How does a protein grip a mostly helical surface where oily side chains lie beside charged ones? It has to cover the nonpolar groups while finding partners for any polar groups it takes out of water. Here a nanobody faces that problem on an HPt domain-containing protein from Bacteroidia.

The target sequence, which may be one domain of the protein: MEKENYPLDLGYLDDVAGGDIEFKKELVKIFLQQVPVFIENMKKFQVEKDLENLAKEAHTAKSSVLIFGMEETGANLKKIQLLAEENQTQQIPMLLEKSIRDMEEIILPLQHFMES

The starting nanobody: EVQLVESGGGLVQPGGSLRLSCAASGFPVDDYLMSWVRQAPGKGLEWIGRILQNGIIHYNPSLESLVTISRDNSKNTLYLQMNSLRAEDTATYYCARESPGEDGGRAEPDYWGQGTTVTVSS

Structure prediction before any mutation:
């Protein structure tokens, strides 16, 4: 069974970097370092029912994933943030599971980009 | 209503320092890519730098040693610190919001402030 990878679309990143390939690579490197931390923190805050910090972490993760064209993931993270701020937690587990899966699945495509 | 308001301009002597502010309203400043741009009298627009949604900053290489961009999300404000100012830095300084990476959009300015004028003169 082959593992699905997130379809990589770096168009927005290309615009942001403005032709500066070294800056583009720096952004990818930083993101790859951040993804495991986003995932670990959001899982922790969910288990602890720490909605304030969950909302903050989801907001920070959203800001990062949008740079890499992850529009659906960004929308889901924004919804997690808003639901957590309003103490409306019923949908959060499903949204978080999907967001984490998206972030996990973009790791290998971005690593391959860095090696090419 | 989206608004960007620059402040902090004025007259400064060569070698001096100045910090400009850009107060944003109507949107969270860290949801967008934000830029500083300047226009010297009779010249075109010159990009100074931008701060990405995730806080990473990309400077115009020719200005990198002279400026520092920062953002305070709790005040919804963007800053431009300028040091070692020269007459050539006399300009109107603008902040701009760039389109987010949603719906396949490009990173390009969609809102501008009115600008704040910096005059460097002895």
């Amino acid at each position: 069974m082959e593992k699905e990878n997130y379809p990589l679309d770096l168009g927005y990143l290309d615009d942001v970097a403005g032709g500066d390939i070294e800056f583009k690579k720096e952004l990818v490197k930083i993101f790859l370092q951040q993804v495991p931390v986003f995932i670990e923190n959001m899982k922790k805050f969910q288990v602890e029912k720490d909605l304030e910090n969950l909302a903050k972490e989801a907001h920070t993760a959203k800001s990062s994933v949008l740079i890499f064209g992850m529009e659906e993931t960004g929308a889901n993270l924004k919804k997690i943030q808003l639901l957590a701020e309003e103490n409306q937690t019923q949908q959060i587990p499903m949204l978080l599971e999907k967001s984490i899966r998206d972030m996990e699945e973009i790791i290998l495509p971005l690593q391959h980009f860095m090696e090419s | 209503e989206v608004q960007l308001v620059e402040s902090g301009g004025g007259l400064v002597q060569p070698g001096g320092s100045l910090r400009l502010s850009c107060a944003a309203s109507g949107f969270p400043v860290d949801d967008y890519l934000m830029s500083w741009v300047r226009q010297a009298p009779g010249k075109g627009l010159e990009w100074i730098g931008r701060i990405l949604q995730n806080g990473i900053i990309h400077y115009n290489p020719s200005l990198e040693s002279l400026v520092t961009i920062s953002r305070d999300n709790s005040k919804n404000t963007l800053y431009l610190q300028m040091n070692s100012l020269r007459a050539e830095d006399t300009a109107t300084y603008y902040c701009a919001r760039e389109s987010p990476g949603e719906d396949g959009g490009r990173a390009e300015p969609d809102y501008w402030g009115q600008g704040t004028t910096v005059t460097v003169s002895s």

Every structure here is predicted, and every binding outcome is inferred from those predictions rather than measured. Each trial changes the parent sequence, meaning the best binder so far. Residues are numbered sequentially along each chain, without an antibody scheme, and CDR1 to CDR3 are the nanobody's binding loops.

## Trial 1: Asn54

With Asn54 changed to Leu in CDR2, would the binder hold the target more firmly? No, far less firmly, the prediction says. Asn54 rests against the target's Ser64 and Ile67. Leucine might seem a natural neighbour for isoleucine, but the variant cannot be placed on the target with confidence, so the cause remains unclear.

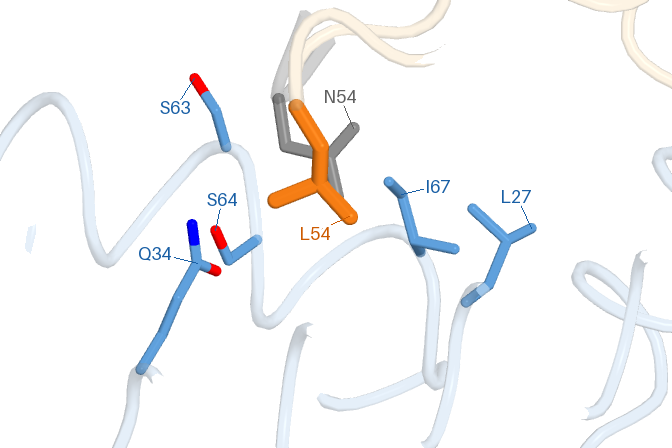
Asn54 to Leu, with the old side chain gray, the new one orange, and target residues, including Ser63, Ser64 and Ile67, blue. The close-ups each come from a single predicted structure, whose polar contacts are dashed; the text counts only contacts that most of the models share.

## Trial 2: Ser99

If Ser99 in CDR3 were changed to Asn, would binding suffer? No, predicted binding improves, and the change joins the parent sequence. Either residue hydrogen bonds to target Tyr12 through its backbone, so the differences lie elsewhere. The binder's Leu33 and Pro100 backbone now reach that tyrosine, and its Glu102 meets target Leu66. Meanwhile, binder Gln53 loses its bond to the tyrosine and Asn54 leaves target Ile67. The benefit may come from how the loop settles.

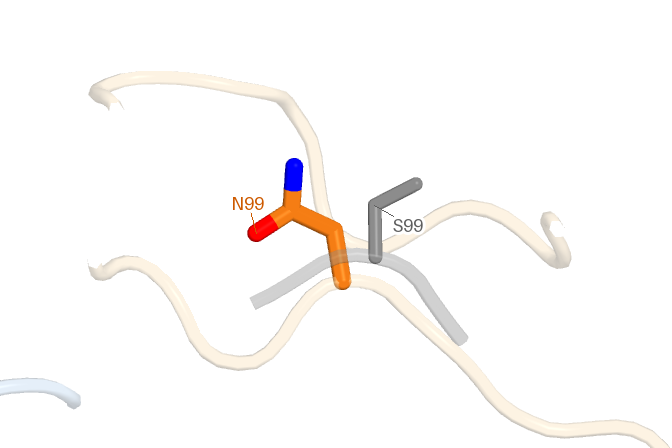
Ser99 to Asn, with no target residue near enough to draw.

## Trial 3: Gly104

Which way does affinity move with Gly104 to Asn in CDR3? Downward, as modelled. The glycine's backbone hydrogen bonds to target Glu71, which asparagine only grazes, and the bond from binder Pro100 to target Tyr12 also goes. Glycine may allow a turn that a residue with a side chain makes less easily.

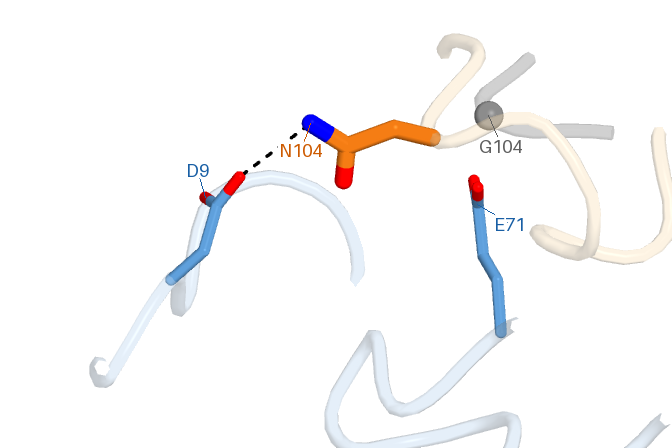
Gly104 to Asn, near target Asp9 and Glu71.

## Trial 4: Val29 and Gly101

How does a variant with Val29 to Phe in CDR1 and Gly101 to Pro in CDR3 compare with the parent sequence? It is predicted to bind more tightly, and both changes are kept. Position 29 has no lasting target contact either way. Proline lies against the target's Tyr12 and Leu66, which glycine only brushes, although binder Leu33, Leu52 and Pro100 each lose a contact. Proline's ring plausibly adds nonpolar surface and stiffens the loop, but neither change is tested alone.

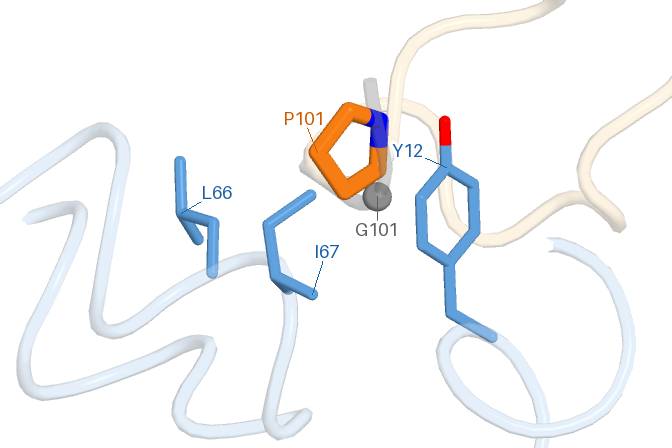
Gly101 to Pro, with target Tyr12, Leu66 and Ile67.

## Trial 5: Ile57

Would Ile57 to Thr in CDR2 give a firmer hold? Yes, the computed hold is firmer, and threonine is carried forward. Both residues merely skim target Phe23. Binder Leu33 regains its contact with target Tyr12, which suggests an indirect effect, but the contacts explain little more.

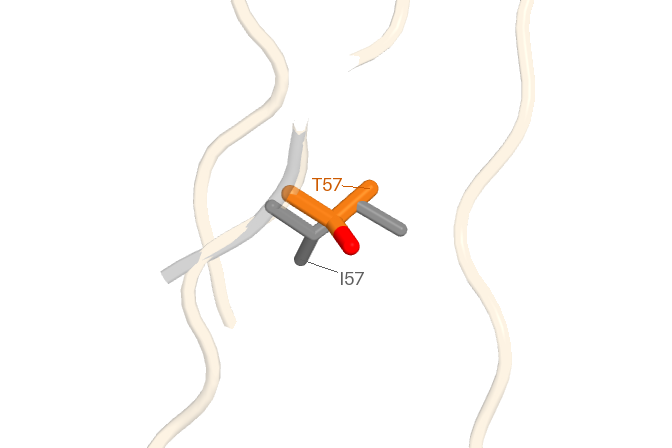
Ile57 to Thr, with no target residue close enough to show.

## Trial 6: His58

If His58 in CDR2 became Lys, would binding suffer? Yes, it is predicted to. Histidine touches the target's Ala17, Asp20 and Phe23 and hydrogen bonds to the aspartate. Lysine makes a salt bridge there but loses Ala17, and binder Leu33 leaves target Tyr12. The new charge pair apparently does not make up for the fit of the flat ring.

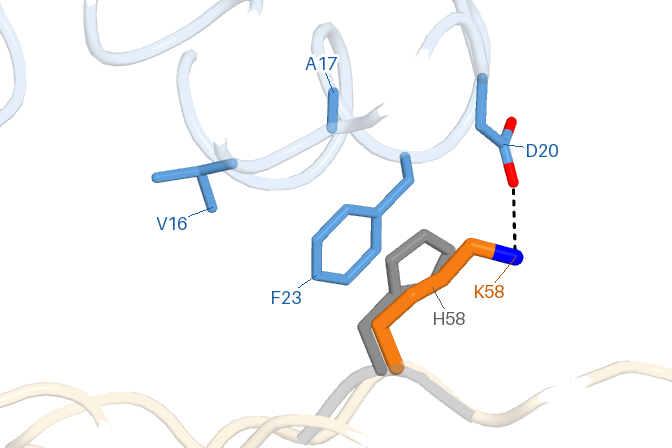
His58 to Lys, with target Ala17, Asp20 and Phe23.

## Trial 7: Arg50

Where does affinity go with Arg50 to Phe in CDR2? Sharply downward, in the prediction. Arginine lies against target Val16 and hydrogen bonds to its backbone. Phenylalanine touches the target's Tyr12, Val16 and Leu27 but cannot make that bond. The binder shifts, bringing its Trp47 onto target Val16 and Phe23, while its Asp31 loses a salt bridge to target Lys62. The added oily contacts seem a poor trade for the polar ones.

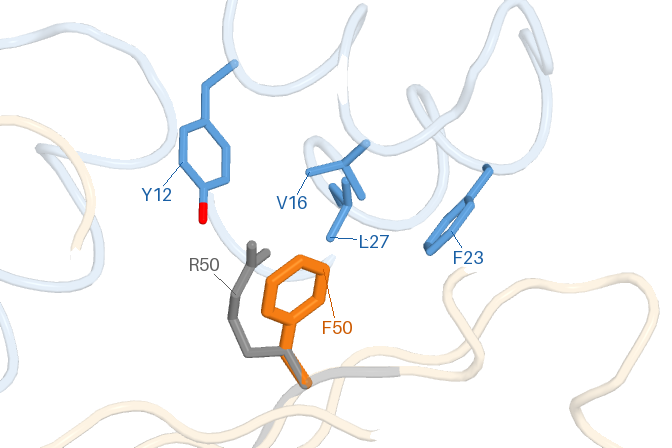
Arg50 to Phe, with the old binder laid onto the new pose beside target Tyr12, Val16, Phe23 and Leu27.

## Trial 8: Arg50 and Gly105

How does the binder fare with Arg50 to Lys in CDR2 and Gly105 to Trp in CDR3? It is expected to bind far more weakly than the parent sequence. Lysine keeps the bond to the backbone of target Val16 but no longer presses against that residue. Tryptophan, like glycine, scarcely reaches target Tyr12 and Asp15. Lost packing, a strained loop or both could be responsible.

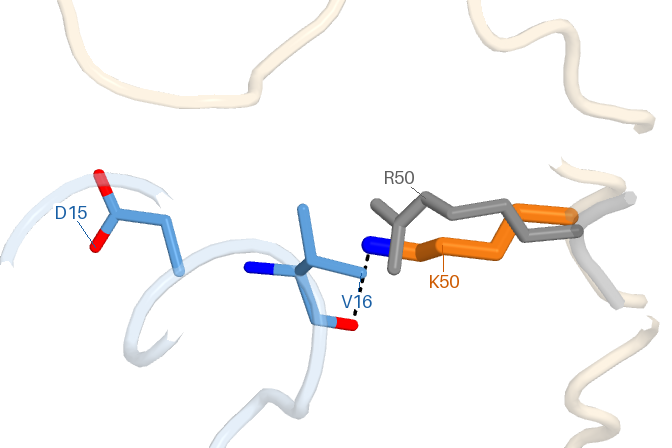
Arg50 to Lys, beside target Asp15 and Val16.

## Trial 9: Glu102

Would the binder grip more firmly with Glu102 to Trp in CDR3? No, its modelled grip is weaker. Both side chains lean on target Leu66, and the large ring finds no additional partner. The contacts do not explain the decline.

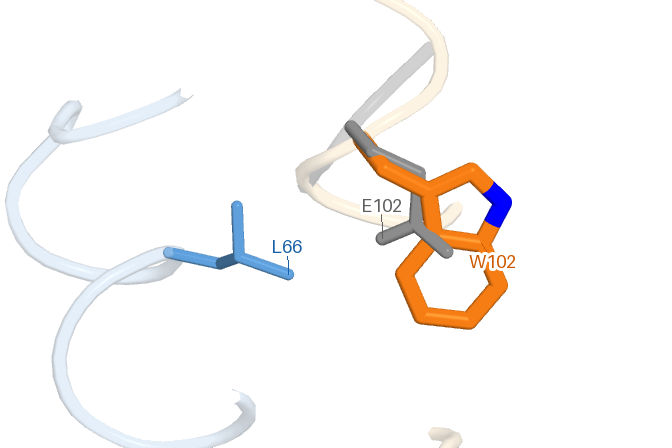
Glu102 to Trp, beside target Leu66.

## Trial 10: Arg106

Would changing Arg106 to Trp in CDR3 hurt binding? Yes, predicted binding suffers greatly. Tryptophan still sits against target Asp15, but it is neutral and cannot reproduce arginine's salt bridge. That acidic residue appears to need a positive partner.

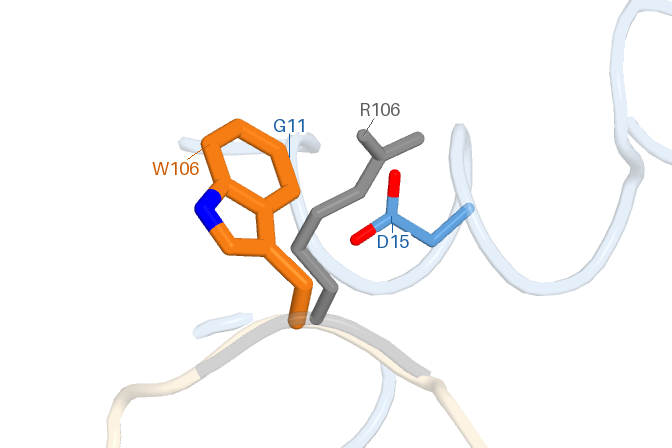
Arg106 to Trp, with target Gly11 and Asp15.

## Trial 11: Pro100 and Glu102

Which way does affinity move with Pro100 to Gly and Glu102 to Ile, both in CDR3? Computed affinity falls. Position 100 hardly meets target Tyr12 in either form, while isoleucine gives up most of glutamate's contact with target Leu66. Binder Asp31 also loses a hydrogen bond to target His59, and binder Leu33 slips off target Tyr12. A floppier loop or poorer reach may contribute, but the two changes cannot be separated.

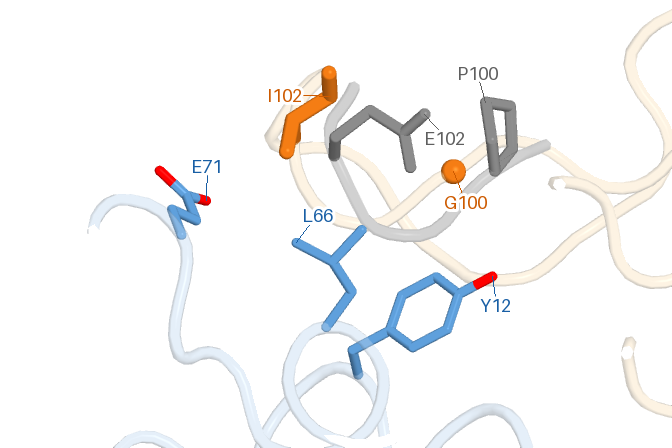
Pro100 to Gly and Glu102 to Ile, with target Tyr12, Leu66 and Glu71.

## Trial 12: His58

How does His58 to Ile in CDR2 compare with the parent sequence? It is predicted to bind much more weakly. Isoleucine keeps target Phe23 but loses Ala17 and Asp20, and binder Leu33, Leu52 and Ile56 each shed a nonpolar contact. Lysine, which still engages the aspartate, costs less, suggesting that a polar partner matters here.

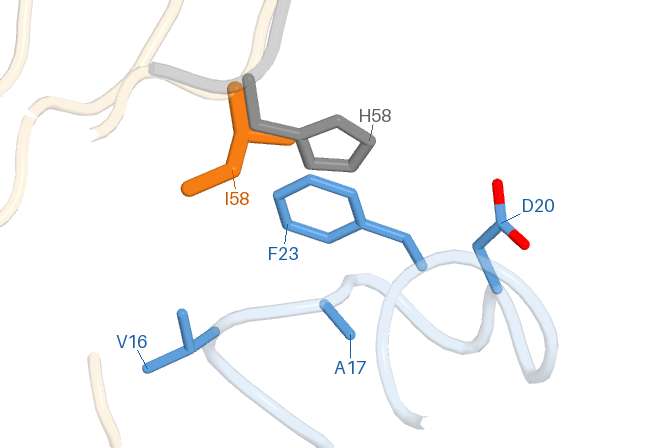
His58 to Ile, near target Ala17, Asp20 and Phe23.

## Trial 13: Ala107

With Ala107 to Ile in CDR3, would the binder hold on more firmly? No, far less firmly, as modelled. Alanine nestles among the target's Tyr12, Asp15 and Val16, its backbone bonding to the aspartate. Isoleucine keeps that bond, but both it and binder Arg50 lose their packing against the valine. The larger side chain probably crowds a tight space.

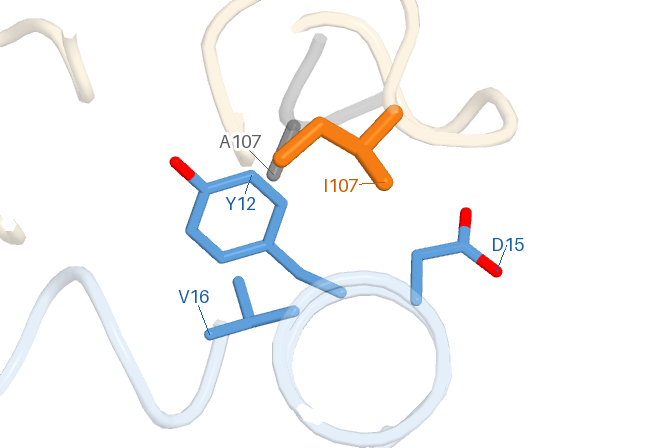
Ala107 to Ile, among target Tyr12, Asp15 and Val16.

## Trial 14: Leu52

If Leu52 in CDR2 were changed to Trp, would binding suffer? Yes, severely, according to the prediction. Leucine makes a nonpolar contact with target Leu27, whereas the variant has no reliable bound arrangement. The ring may be too bulky, though there are no new contacts to confirm this.

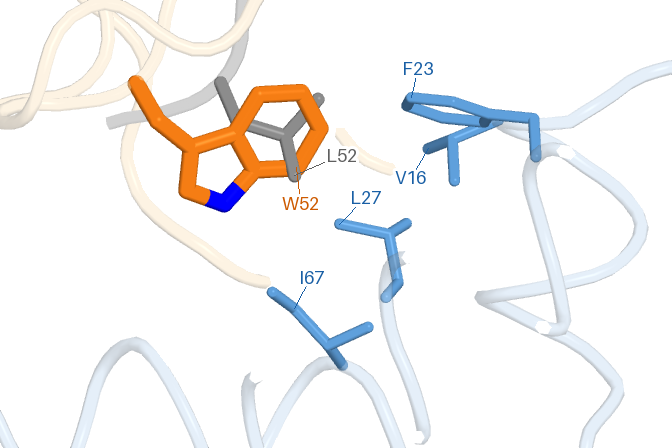
Leu52 to Trp, with target Val16, Phe23, Leu27 and Ile67.

## Trial 15: Ala107

In which direction does Ala107 to Val in CDR3 take affinity? Steeply downward, by prediction. Like isoleucine, valine keeps the backbone bond to target Asp15, while it and binder Arg50 stop packing against target Val16. Binder Leu52 and Gln53 gain contacts, and Asp31 and Leu33 each lose one. Even a small branched side chain seems too much here.

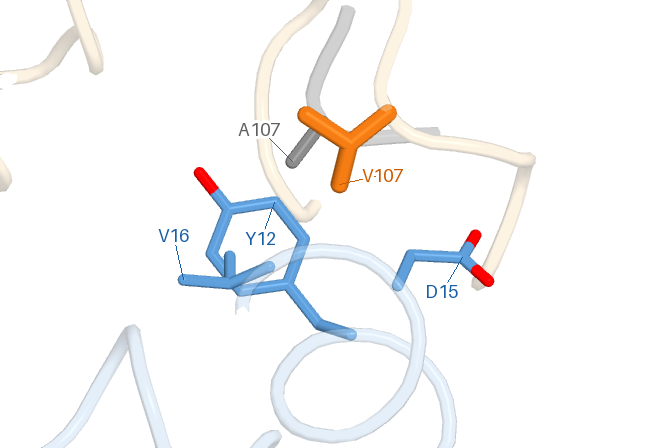
Ala107 to Val, among target Tyr12, Asp15 and Val16.

## Trial 16: Leu52 and Gln53

How well does a variant with Leu52 to Arg and Gln53 to Val, both in CDR2, bind? Its expected binding is far weaker than the parent sequence's. The original residues touch target Leu27 and Ser63 respectively, and the variant's position on the target is uncertain. A charge beside leucine could be costly, as could losing a polar group beside serine, but neither is isolated.

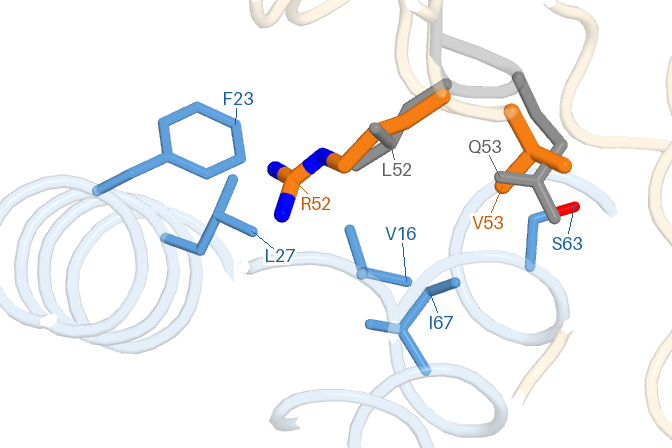
Leu52 to Arg and Gln53 to Val, with the variant laid onto the earlier design's pose near target Phe23, Leu27, Ser63 and Ile67.

## Trial 17: Arg50

Would Arg50 to Gly in CDR2 strengthen the hold? No, the predicted hold is much weaker. Glycine makes no stable target contact. Hydrogen bonds from binder Asp31 and Asn99 disappear, and binder Ala107 leaves target Val16, although Leu52 moves onto it. Taken with the other replacements, this suggests that arginine's combination of packing and hydrogen bonding helps seat the binder.

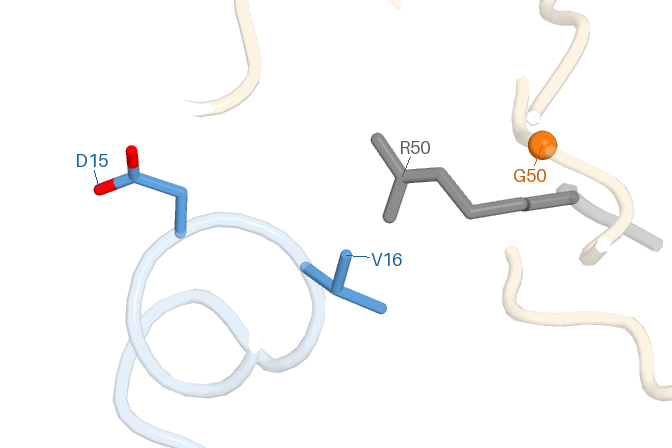
Arg50 to Gly, near target Asp15 and Val16.

## Trial 18: Ile56

Would binding suffer with Ile56 to Trp in CDR2? Yes, computed binding drops a long way. Isoleucine covers an oily patch formed by the target's Phe23, Leu27 and Ile30. No trustworthy placement emerges with tryptophan, so a mismatch of shape is only a plausible guess.

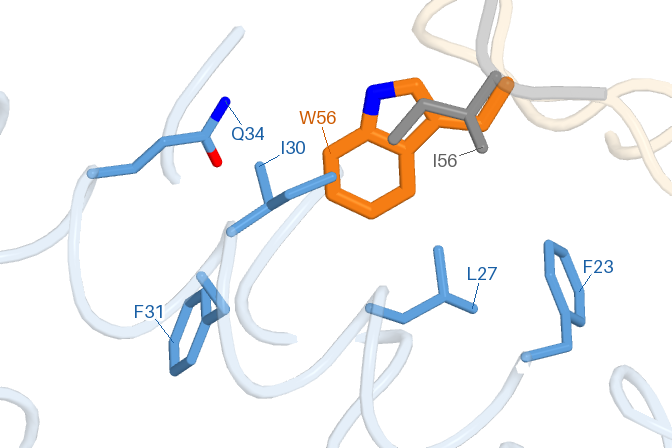
Ile56 to Trp, with target residues including Phe23, Leu27 and Ile30.

## Trial 19: Ile56

Which way does affinity go with Ile56 to Gln in CDR2? Far downward, as modelled. Glutamine still reaches the target's Leu27 and Ile30 but loses Phe23, and it brings a polar amide to a nonpolar surface. Considering tryptophan too, this patch appears to need both oiliness and a compact shape.

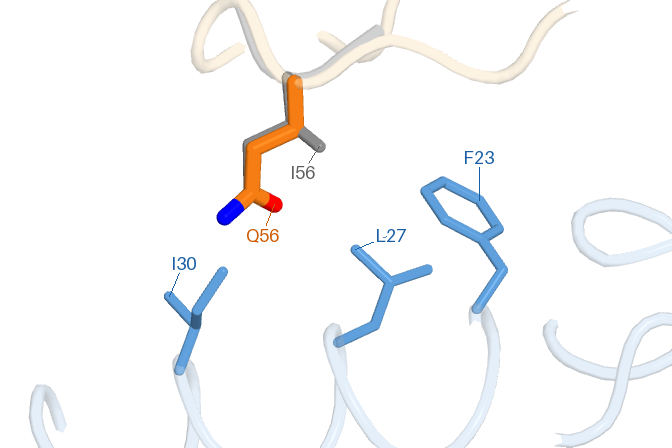
Ile56 to Gln, with target Phe23, Leu27 and Ile30.

## What the target wants

The best design emerges from trial 5 and carries Val29 to Phe, Ile57 to Thr, Ser99 to Asn and Gly101 to Pro. It is predicted to bind far better than the start, with moderate confidence in the modelled interface.

Its sequence: EVQLVESGGGLVQPGGSLRLSCAASGFPFDDYLMSWVRQAPGKGLEWIGRILQNGITHYNPSLESLVTISRDNSKNTLYLQMNSLRAEDTATYYCARENPPEDGGRAEPDYWGQGTTVTVSS

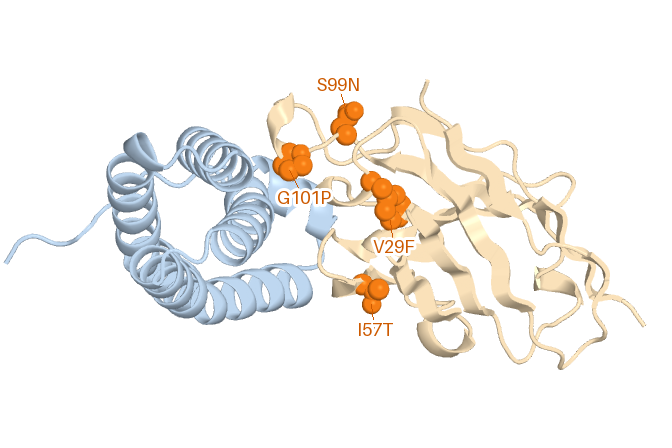
The final complex, with the target pale blue, the binder pale orange and side chains that differ from the start as orange spheres.

In CDR2, the predictions favor medium-sized nonpolar side chains, with Leu52 against target Leu27 and Ile56 across target Phe23, Leu27 and Ile30. Nearby they favor residues that both pack and hydrogen bond: Arg50 at target Val16 and His58 at target Asp20. In CDR1, Asp31 pairs with target His59 and Lys62, and Leu33 covers target Tyr12 and Val16, though neither position is varied.

In CDR3, they favor a positive Arg106 opposite target Asp15, a very small Ala107, and Asn99, Glu102 and Gly104 along the loop. Pro101, tested only together with Phe29, lies against target Tyr12, Leu66 and Ile67.

The predictions argue against tryptophan at binder positions 52 and 56, a polar amide at 56, branching at 107, and trading the polar interactions at 50, 58 or 106 for nonpolar surface.